# Helical minibinder variants against SpoIIAA-like

The target is a SpoIIAA-like protein from Eubacteriales.

Target sequence: MMISHPKGTYTINYNAKERMVYVTPIGLWTNEDFEEYHNQFMEIIGPIICKEPWVIIYDIRKYQFYEPGNLSEEHLDWQAENNLKYRAIITDSDQAKKCLGGISSSKVPQQIFINEDEAIAWLKSKGF

Starting binder sequence: SRRERRREILREYKEEYDEIVEEHHQTLREIEEALEEGEITPEEAEEMKAKAQATLDERMDKANDKFFAQLEEVS

The two are predicted to dock like this:
Amino acid sequence: MMISHPKGTYTINYNAKERMVYVTPIGLWTNEDFEEYHNQFMEIIGPIICKEPWVIIYDIRKYQFYEPGNLSEEHLDWQAENNLKYRAIITDSDQAKKCLGGISSSKVPQQIFINEDEAIAWLKSKGF
Amino acid sequence: SRRERRREILREYKEEYDEIVEEHHQTLREIEEALEEGEITPEEAEEMKAKAQATLDERMDKANDKFFAQLEEVS
């Protein structure tokens, strides 16, 4: 199942068999863009995925990530409280790597990869 | 309370962040309009976009530095 924002600021693709959610944010988001993403995620993906363990891949290669303004503690807390087990992040940006390392203690183990194949391999090694 | 101060610090940061983003988007729209009207060359437009990006990076760095400093004061 795939969800796209009308302005093209993200896609969310969901594989129910593998329990993987794939999110591709694009561009420079306002707080309103993030709120729309969070609400759509909770309303549409949440009921489908959150009853059982699941994993997420963020492909942020086309996303302008600035810490901490685009990471909502609320959304990350919601994910951790709703059975998210691993978070894979795809980026080759040194700035993004710094931001992710500096934000914090994530309650969900996360790892950064330069490509999709390595991210998926890691998640499969965790049993997904 | 410390919890209340943290929420206000985050709210102020989010407002500053959105201001920086909206002004950047406006700058990009102005550059694109000037290019479409023939007022600048494609090469000039790319140089102006690079300067806009550097300004965005600098403003975000300053906003983030202020945010973390304020959070440290209430920790």

All structures and binding effects here come from computation rather than measurement.

Round 1. Val21Met lengthens a side chain on the binder's first helix that rests against Leu28, in a target loop. Were the binder to take on this replacement, the predicted result would be a large loss of binding. No reliable binding pose emerges, possibly because there is too little room beside the loop for methionine.

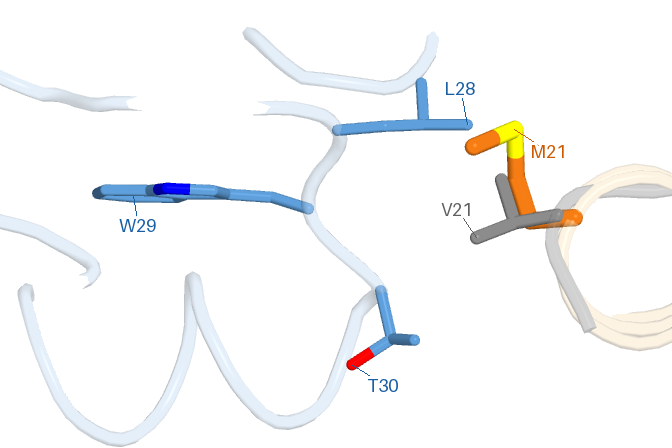
Val21Met laid onto the earlier design's pose, with the old side chain gray, the new one orange, and target Leu28, Trp29 and Thr30 blue. Dashes in these pictures mark polar contacts in a single prediction; the description keeps to bonds found in a majority of the models.

Round 2. Tyr13Thr and Phe67Tyr alter one aromatic residue on each binder helix. Tyr13 hydrogen-bonds to the backbone of target Glu67 and lies against target Pro68 and Gly69, while binder Phe67 also meets that proline. Relative to the best design so far, the pair seems to disfavor complex formation in the model. The binder's placement is uncertain, and this round alone cannot separate the two replacements.

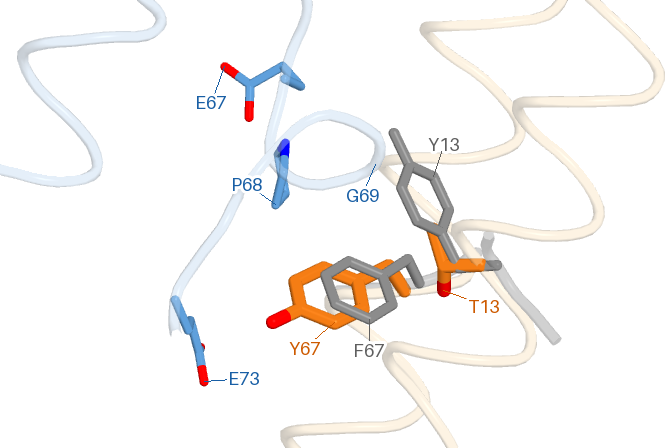
Tyr13Thr and Phe67Tyr with target Glu67, Pro68, Gly69 and Glu73.

Round 3. Asp18Arg reverses the charge of a first-helix residue that sits against target Asn31 and hydrogen-bonds to its backbone and side chain. The variant brings no predicted gain or loss, so aspartate stays. Arginine only grazes Asn31, while binder Phe68 picks up target Gly102. The aspartate's bonds may be dispensable, or their loss may be offset.

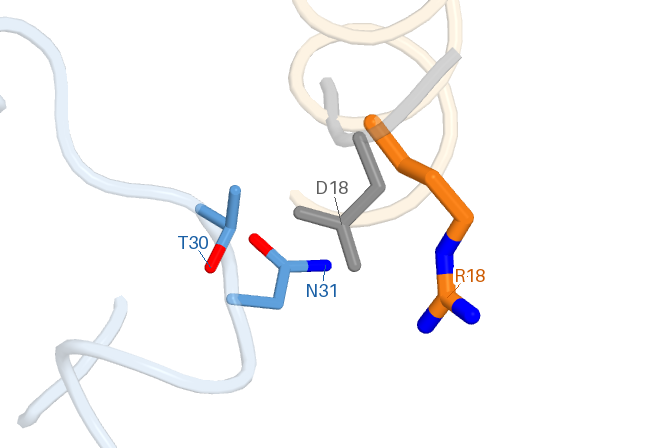
Asp18Arg with target Thr30 and Asn31.

Round 4. Tyr17His shrinks a first-helix ring that hydrogen-bonds to the backbone of target Trp29 and leans on Thr30. Predicted binding deteriorates versus the best design so far. There is no dependable pose to inspect, but histidine is probably too short to reproduce tyrosine's bond and packing.

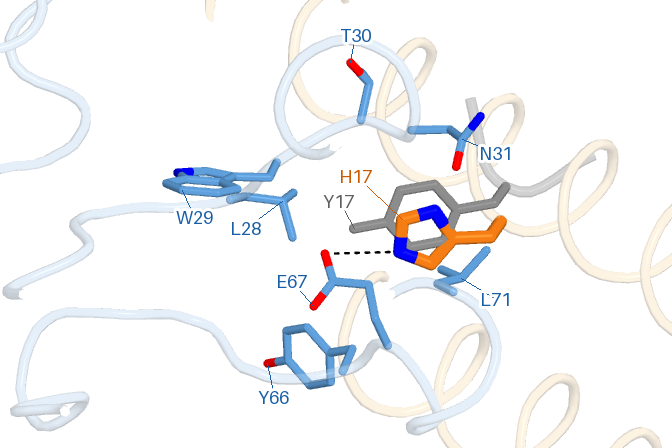
Tyr17His among target residues including Trp29, Thr30 and Asn31.

Round 5. Val21Phe puts an aromatic ring where valine meets target Leu28. With this replacement, computed affinity falls steeply. The complex is again poorly defined, and a second loss with a larger hydrophobic residue suggests that space here is tight.

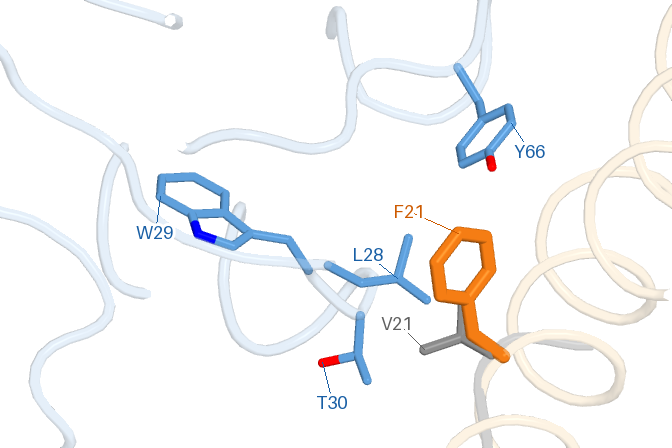
Val21Phe laid onto the earlier design's pose, beside target Leu28, Trp29, Thr30 and Tyr66.

Round 6. Tyr13Leu removes the ring lying along target Glu67 to Gly69, and Asn64Lys lengthens a second-helix residue that just brushes Glu67. Were the binder to adopt both, a large loss of binding would be expected. No convincing pose results. Leucine cannot supply tyrosine's hydrogen bond and lysine may crowd the loop, so either could be responsible.

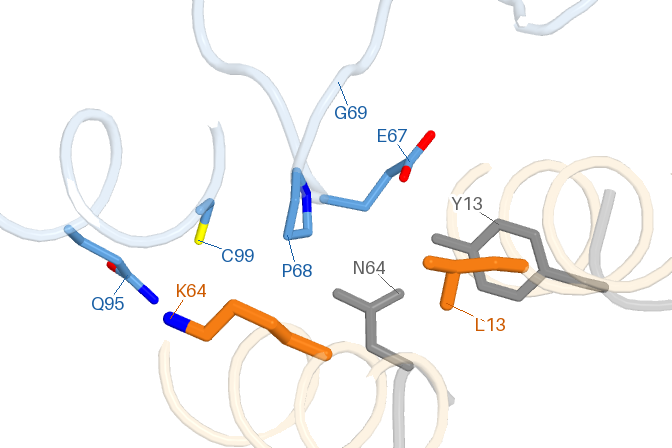
Tyr13Leu and Asn64Lys with target Glu67, Pro68, Gly69, Gln95 and Cys99.

Round 7. Phe67Tyr, now alone, adds a hydroxyl to the binder ring that contacts target Pro68. Relative to the best design so far, it seems to favor the modelled complex, and it is carried forward. The tyrosine settles against target Gly69. Its polar tip may suit the exposed loop backbone, although it shows no hydrogen bond of its own. This points to Tyr13Thr as the likely liability in round 2.

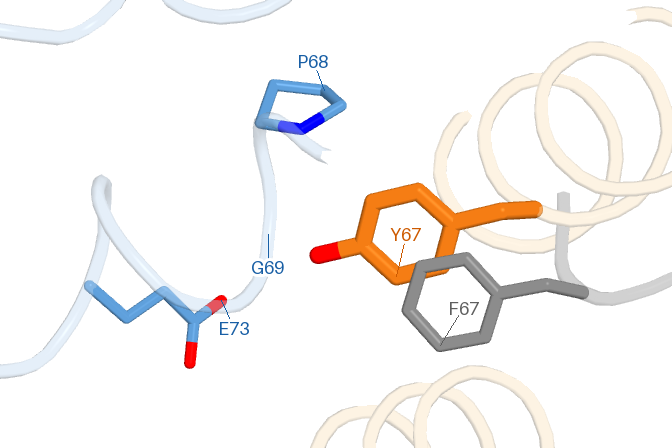
Phe67Tyr with target Pro68, Gly69 and Glu73.

Round 8. Leu56His and Asn64Thr both alter the second helix. Leu56 nestles against target Leu28 and Tyr66, and Asn64 now hydrogen-bonds to the Tyr66 backbone. This variant is one to drop, as it is predicted to bind far worse. It finds no trustworthy pose. A polar ring may fit the hydrophobic patch poorly, and threonine may fall short of the backbone, but neither effect is isolated.

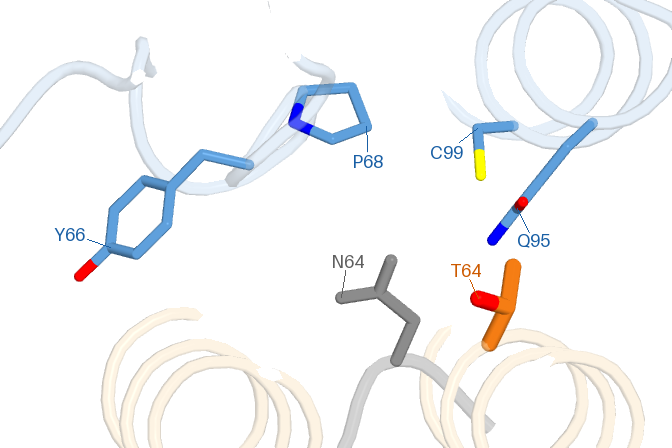
Asn64Thr with target Tyr66, Pro68, Gln95 and Cys99.

Round 9. Lys14Ser and Phe68His come together. On the first helix, Lys14 lies against target Asn31 and bonds to it through the binder backbone; on the second, Phe68 touches target Pro68. Modelled binding weakens versus the best design so far. Serine keeps the backbone bond and adds another to Asn31, and histidine bonds to target Glu67, but both packing contacts disappear. The new hydrogen bonds apparently do not repay that loss.

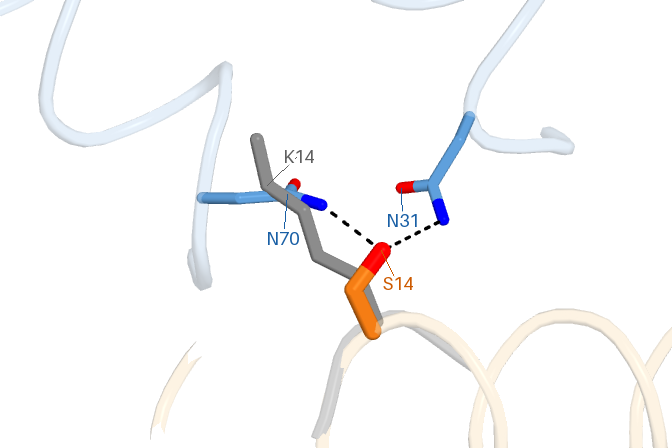
Lys14Ser with target Asn31 and Asn70.

Round 10. Tyr13Glu puts a carboxylate in place of the ring that currently rests on target Glu67. With this change, predicted affinity falls sharply. The binder cannot be placed reliably. Repulsion from Glu67 may contribute, but the loss of the aromatic ring is what this variant shares with those carrying threonine or leucine here.

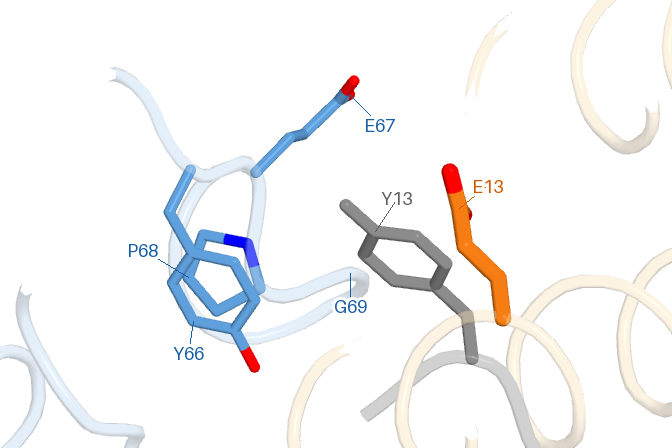
Tyr13Glu with target Tyr66, Glu67, Pro68 and Gly69.

Round 11. Tyr17His returns in the binder carrying Tyr67, where Tyr17 bonds to the backbone of target Trp29 and contacts Thr30 and Phe34. Were the binder to take it on, the computed result would be a severe loss of binding. Again no clear pose forms. Losses in both backgrounds suggest that this site needs tyrosine's reach, its hydroxyl or both.

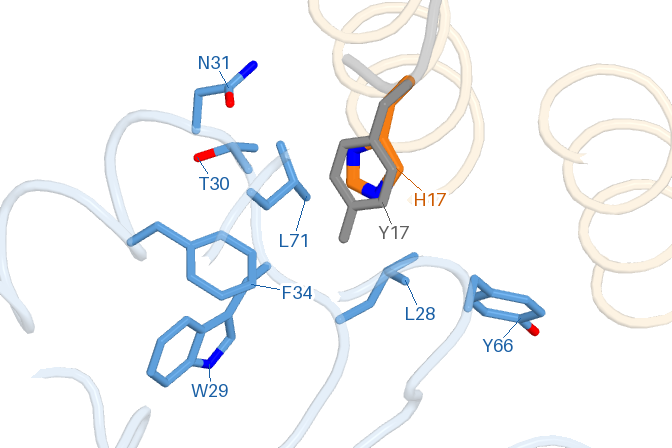
Tyr17His among target residues including Trp29, Thr30 and Phe34.

Round 12. Val21Ala trims the side chain facing target Leu28, and Glu22Lys reverses the charge of a neighbor with no lasting target contact. Relative to the best design so far, the pair is predicted to favor complex formation, and both are kept. Alanine still reaches Leu28, lysine skims target Thr30, and binder His25 now touches Leu28 and bonds to its backbone. Binder Lys14 and Asp18 each give up a contact with target Asn31, and binder Asp61 loses a salt bridge to target Lys98. Alanine plausibly lets the helix approach the loop, which fits the methionine and phenylalanine results, though lysine may share the credit.

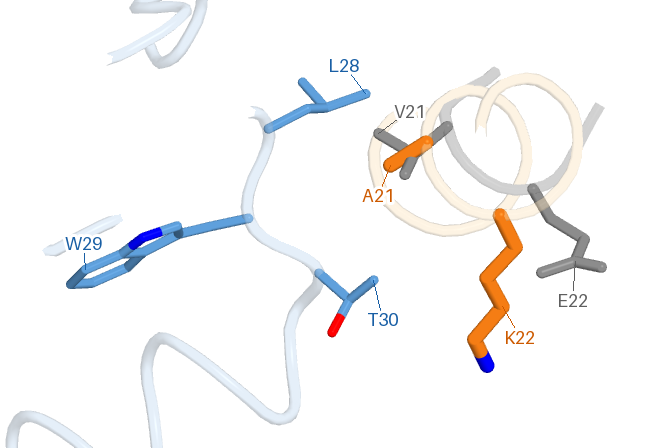
Val21Ala and Glu22Lys with target Leu28, Trp29 and Thr30.

Round 13. Ala69Glu adds a charge at a second-helix position that makes no persistent contact with the target. The variant offers neither gain nor loss in predicted binding, and alanine stays. Glutamate likewise stays clear of the target, which probably explains the indifference, although binder Asn64 stops packing against target Pro68.

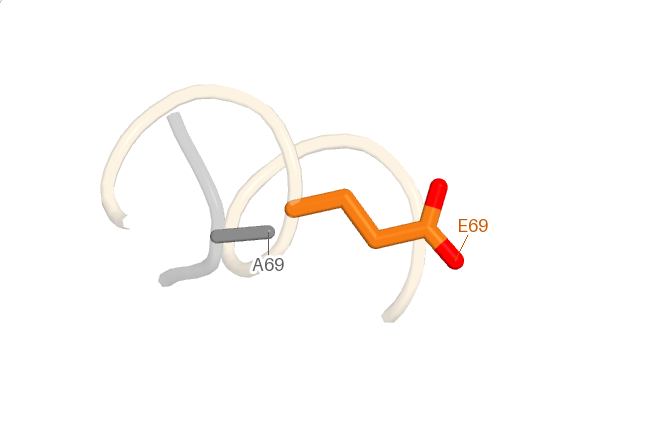
Ala69Glu, with no target residue near enough to draw.

Round 14. His25Asn puts a small amide in place of the first-helix ring that touches target Leu28 and bonds to its backbone. Predicted binding improves over the best design so far, and the replacement is retained. Asparagine preserves the bond without the packing, binder Ala21 gains target Thr30, and binder Tyr17 gains target Glu67, while binder Asn64 loses target Pro68. A more compact hydrogen-bonding group may let the helix seat better.

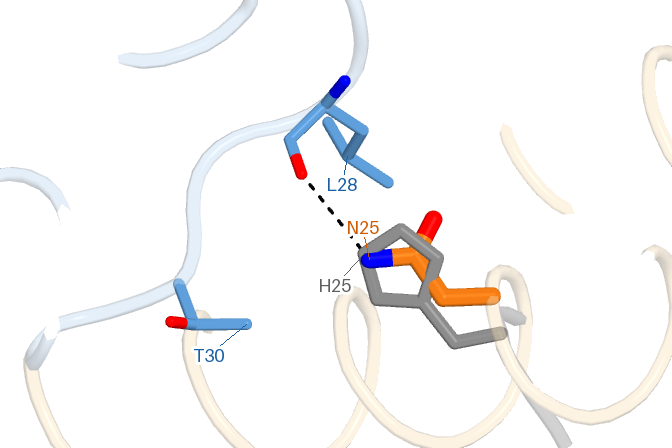
His25Asn with target Leu28 and Thr30.

Round 15. Asp18Leu removes a hydrogen bond to the backbone of target Asn31, and Ala21Phe enlarges the residue tucked against target Leu28 and Thr30. This variant is dropped, with far worse computed binding. No well-defined pose remains. Given round 5, crowding by phenylalanine could suffice, leaving leucine's part unknown.

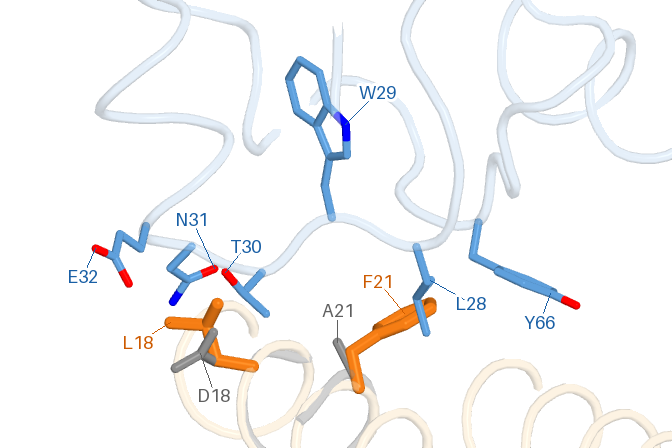
Ala21Phe and Asp18Leu laid onto the earlier design's pose, with target Leu28 through Glu32 and Tyr66.

Round 16. Lys14Leu puts a branched side chain where lysine lies along target Asn31 and Leu71, its backbone bonded to Asn31. With this replacement, expected affinity falls, so lysine stays. Leucine makes only glancing contact with target Asn31, Gly69 and Asn70. Binder Tyr13 loses target Leu71 and bonds to the Gly69 backbone, binder Tyr17 trades target Phe34 for Gly69 and Asn70, and binder Leu10 loses Asn70. Lysine's long chain may help hold this arrangement, consistent with the serine variant.

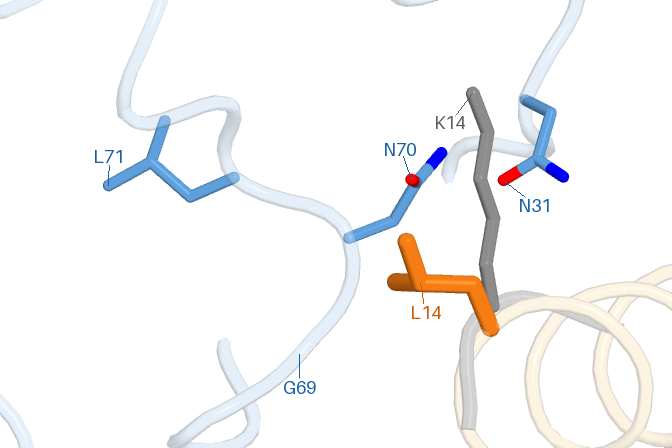
Lys14Leu with target Asn31, Gly69, Asn70 and Leu71.

The best design overall comes from round 14. It carries Val21Ala, Glu22Lys, His25Asn and Phe67Tyr, has a confidently modelled interface, and is predicted to bind far better than the start.

Final binder sequence: SRRERRREILREYKEEYDEIAKEHNQTLREIEEALEEGEITPEEAEEMKAKAQATLDERMDKANDKYFAQLEEVS

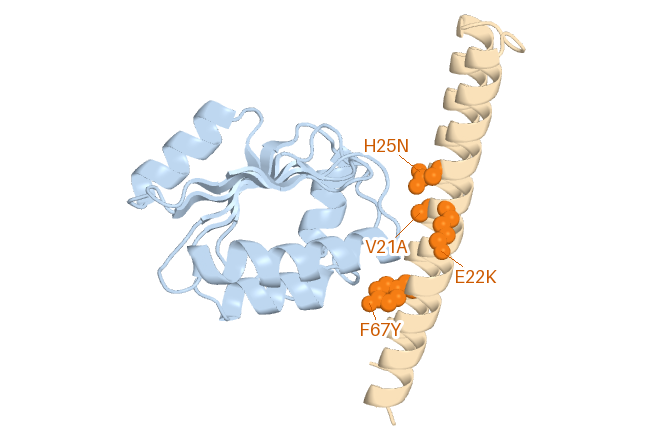
The whole final complex, with the target pale blue, the binder pale orange and the side chains that differ from the start as orange spheres.

The predictions favor a binder that lays aromatic rings along the target's loops and hydrogen-bonds to their backbone. On the first helix, that means Tyr13 against target Glu67, Pro68, Asn70 and Leu71, Tyr17 reaching the backbone of target Trp29, and a long side chain such as Lys14 beside target Asn31. Near target Leu28, they favor a very small residue at binder position 21 and a compact hydrogen-bonding one at 25. Binder position 18 tolerates arginine, and 69 tolerates glutamate.

On the second helix, the favored design surrounds target Tyr66 with hydrophobic Leu56 and Met60 and hydrogen-bonding Gln53, Asp57 and Asn64, though none of these is varied alone. Binder Tyr67 and Phe68 cover target Pro68, with tyrosine preferred to phenylalanine at 67. The predictions argue most clearly against bulk at binder position 21 and against giving up the tyrosines at 13 and 17. More tentatively, they disfavor trading packing for polar groups at 14, 56 and 68.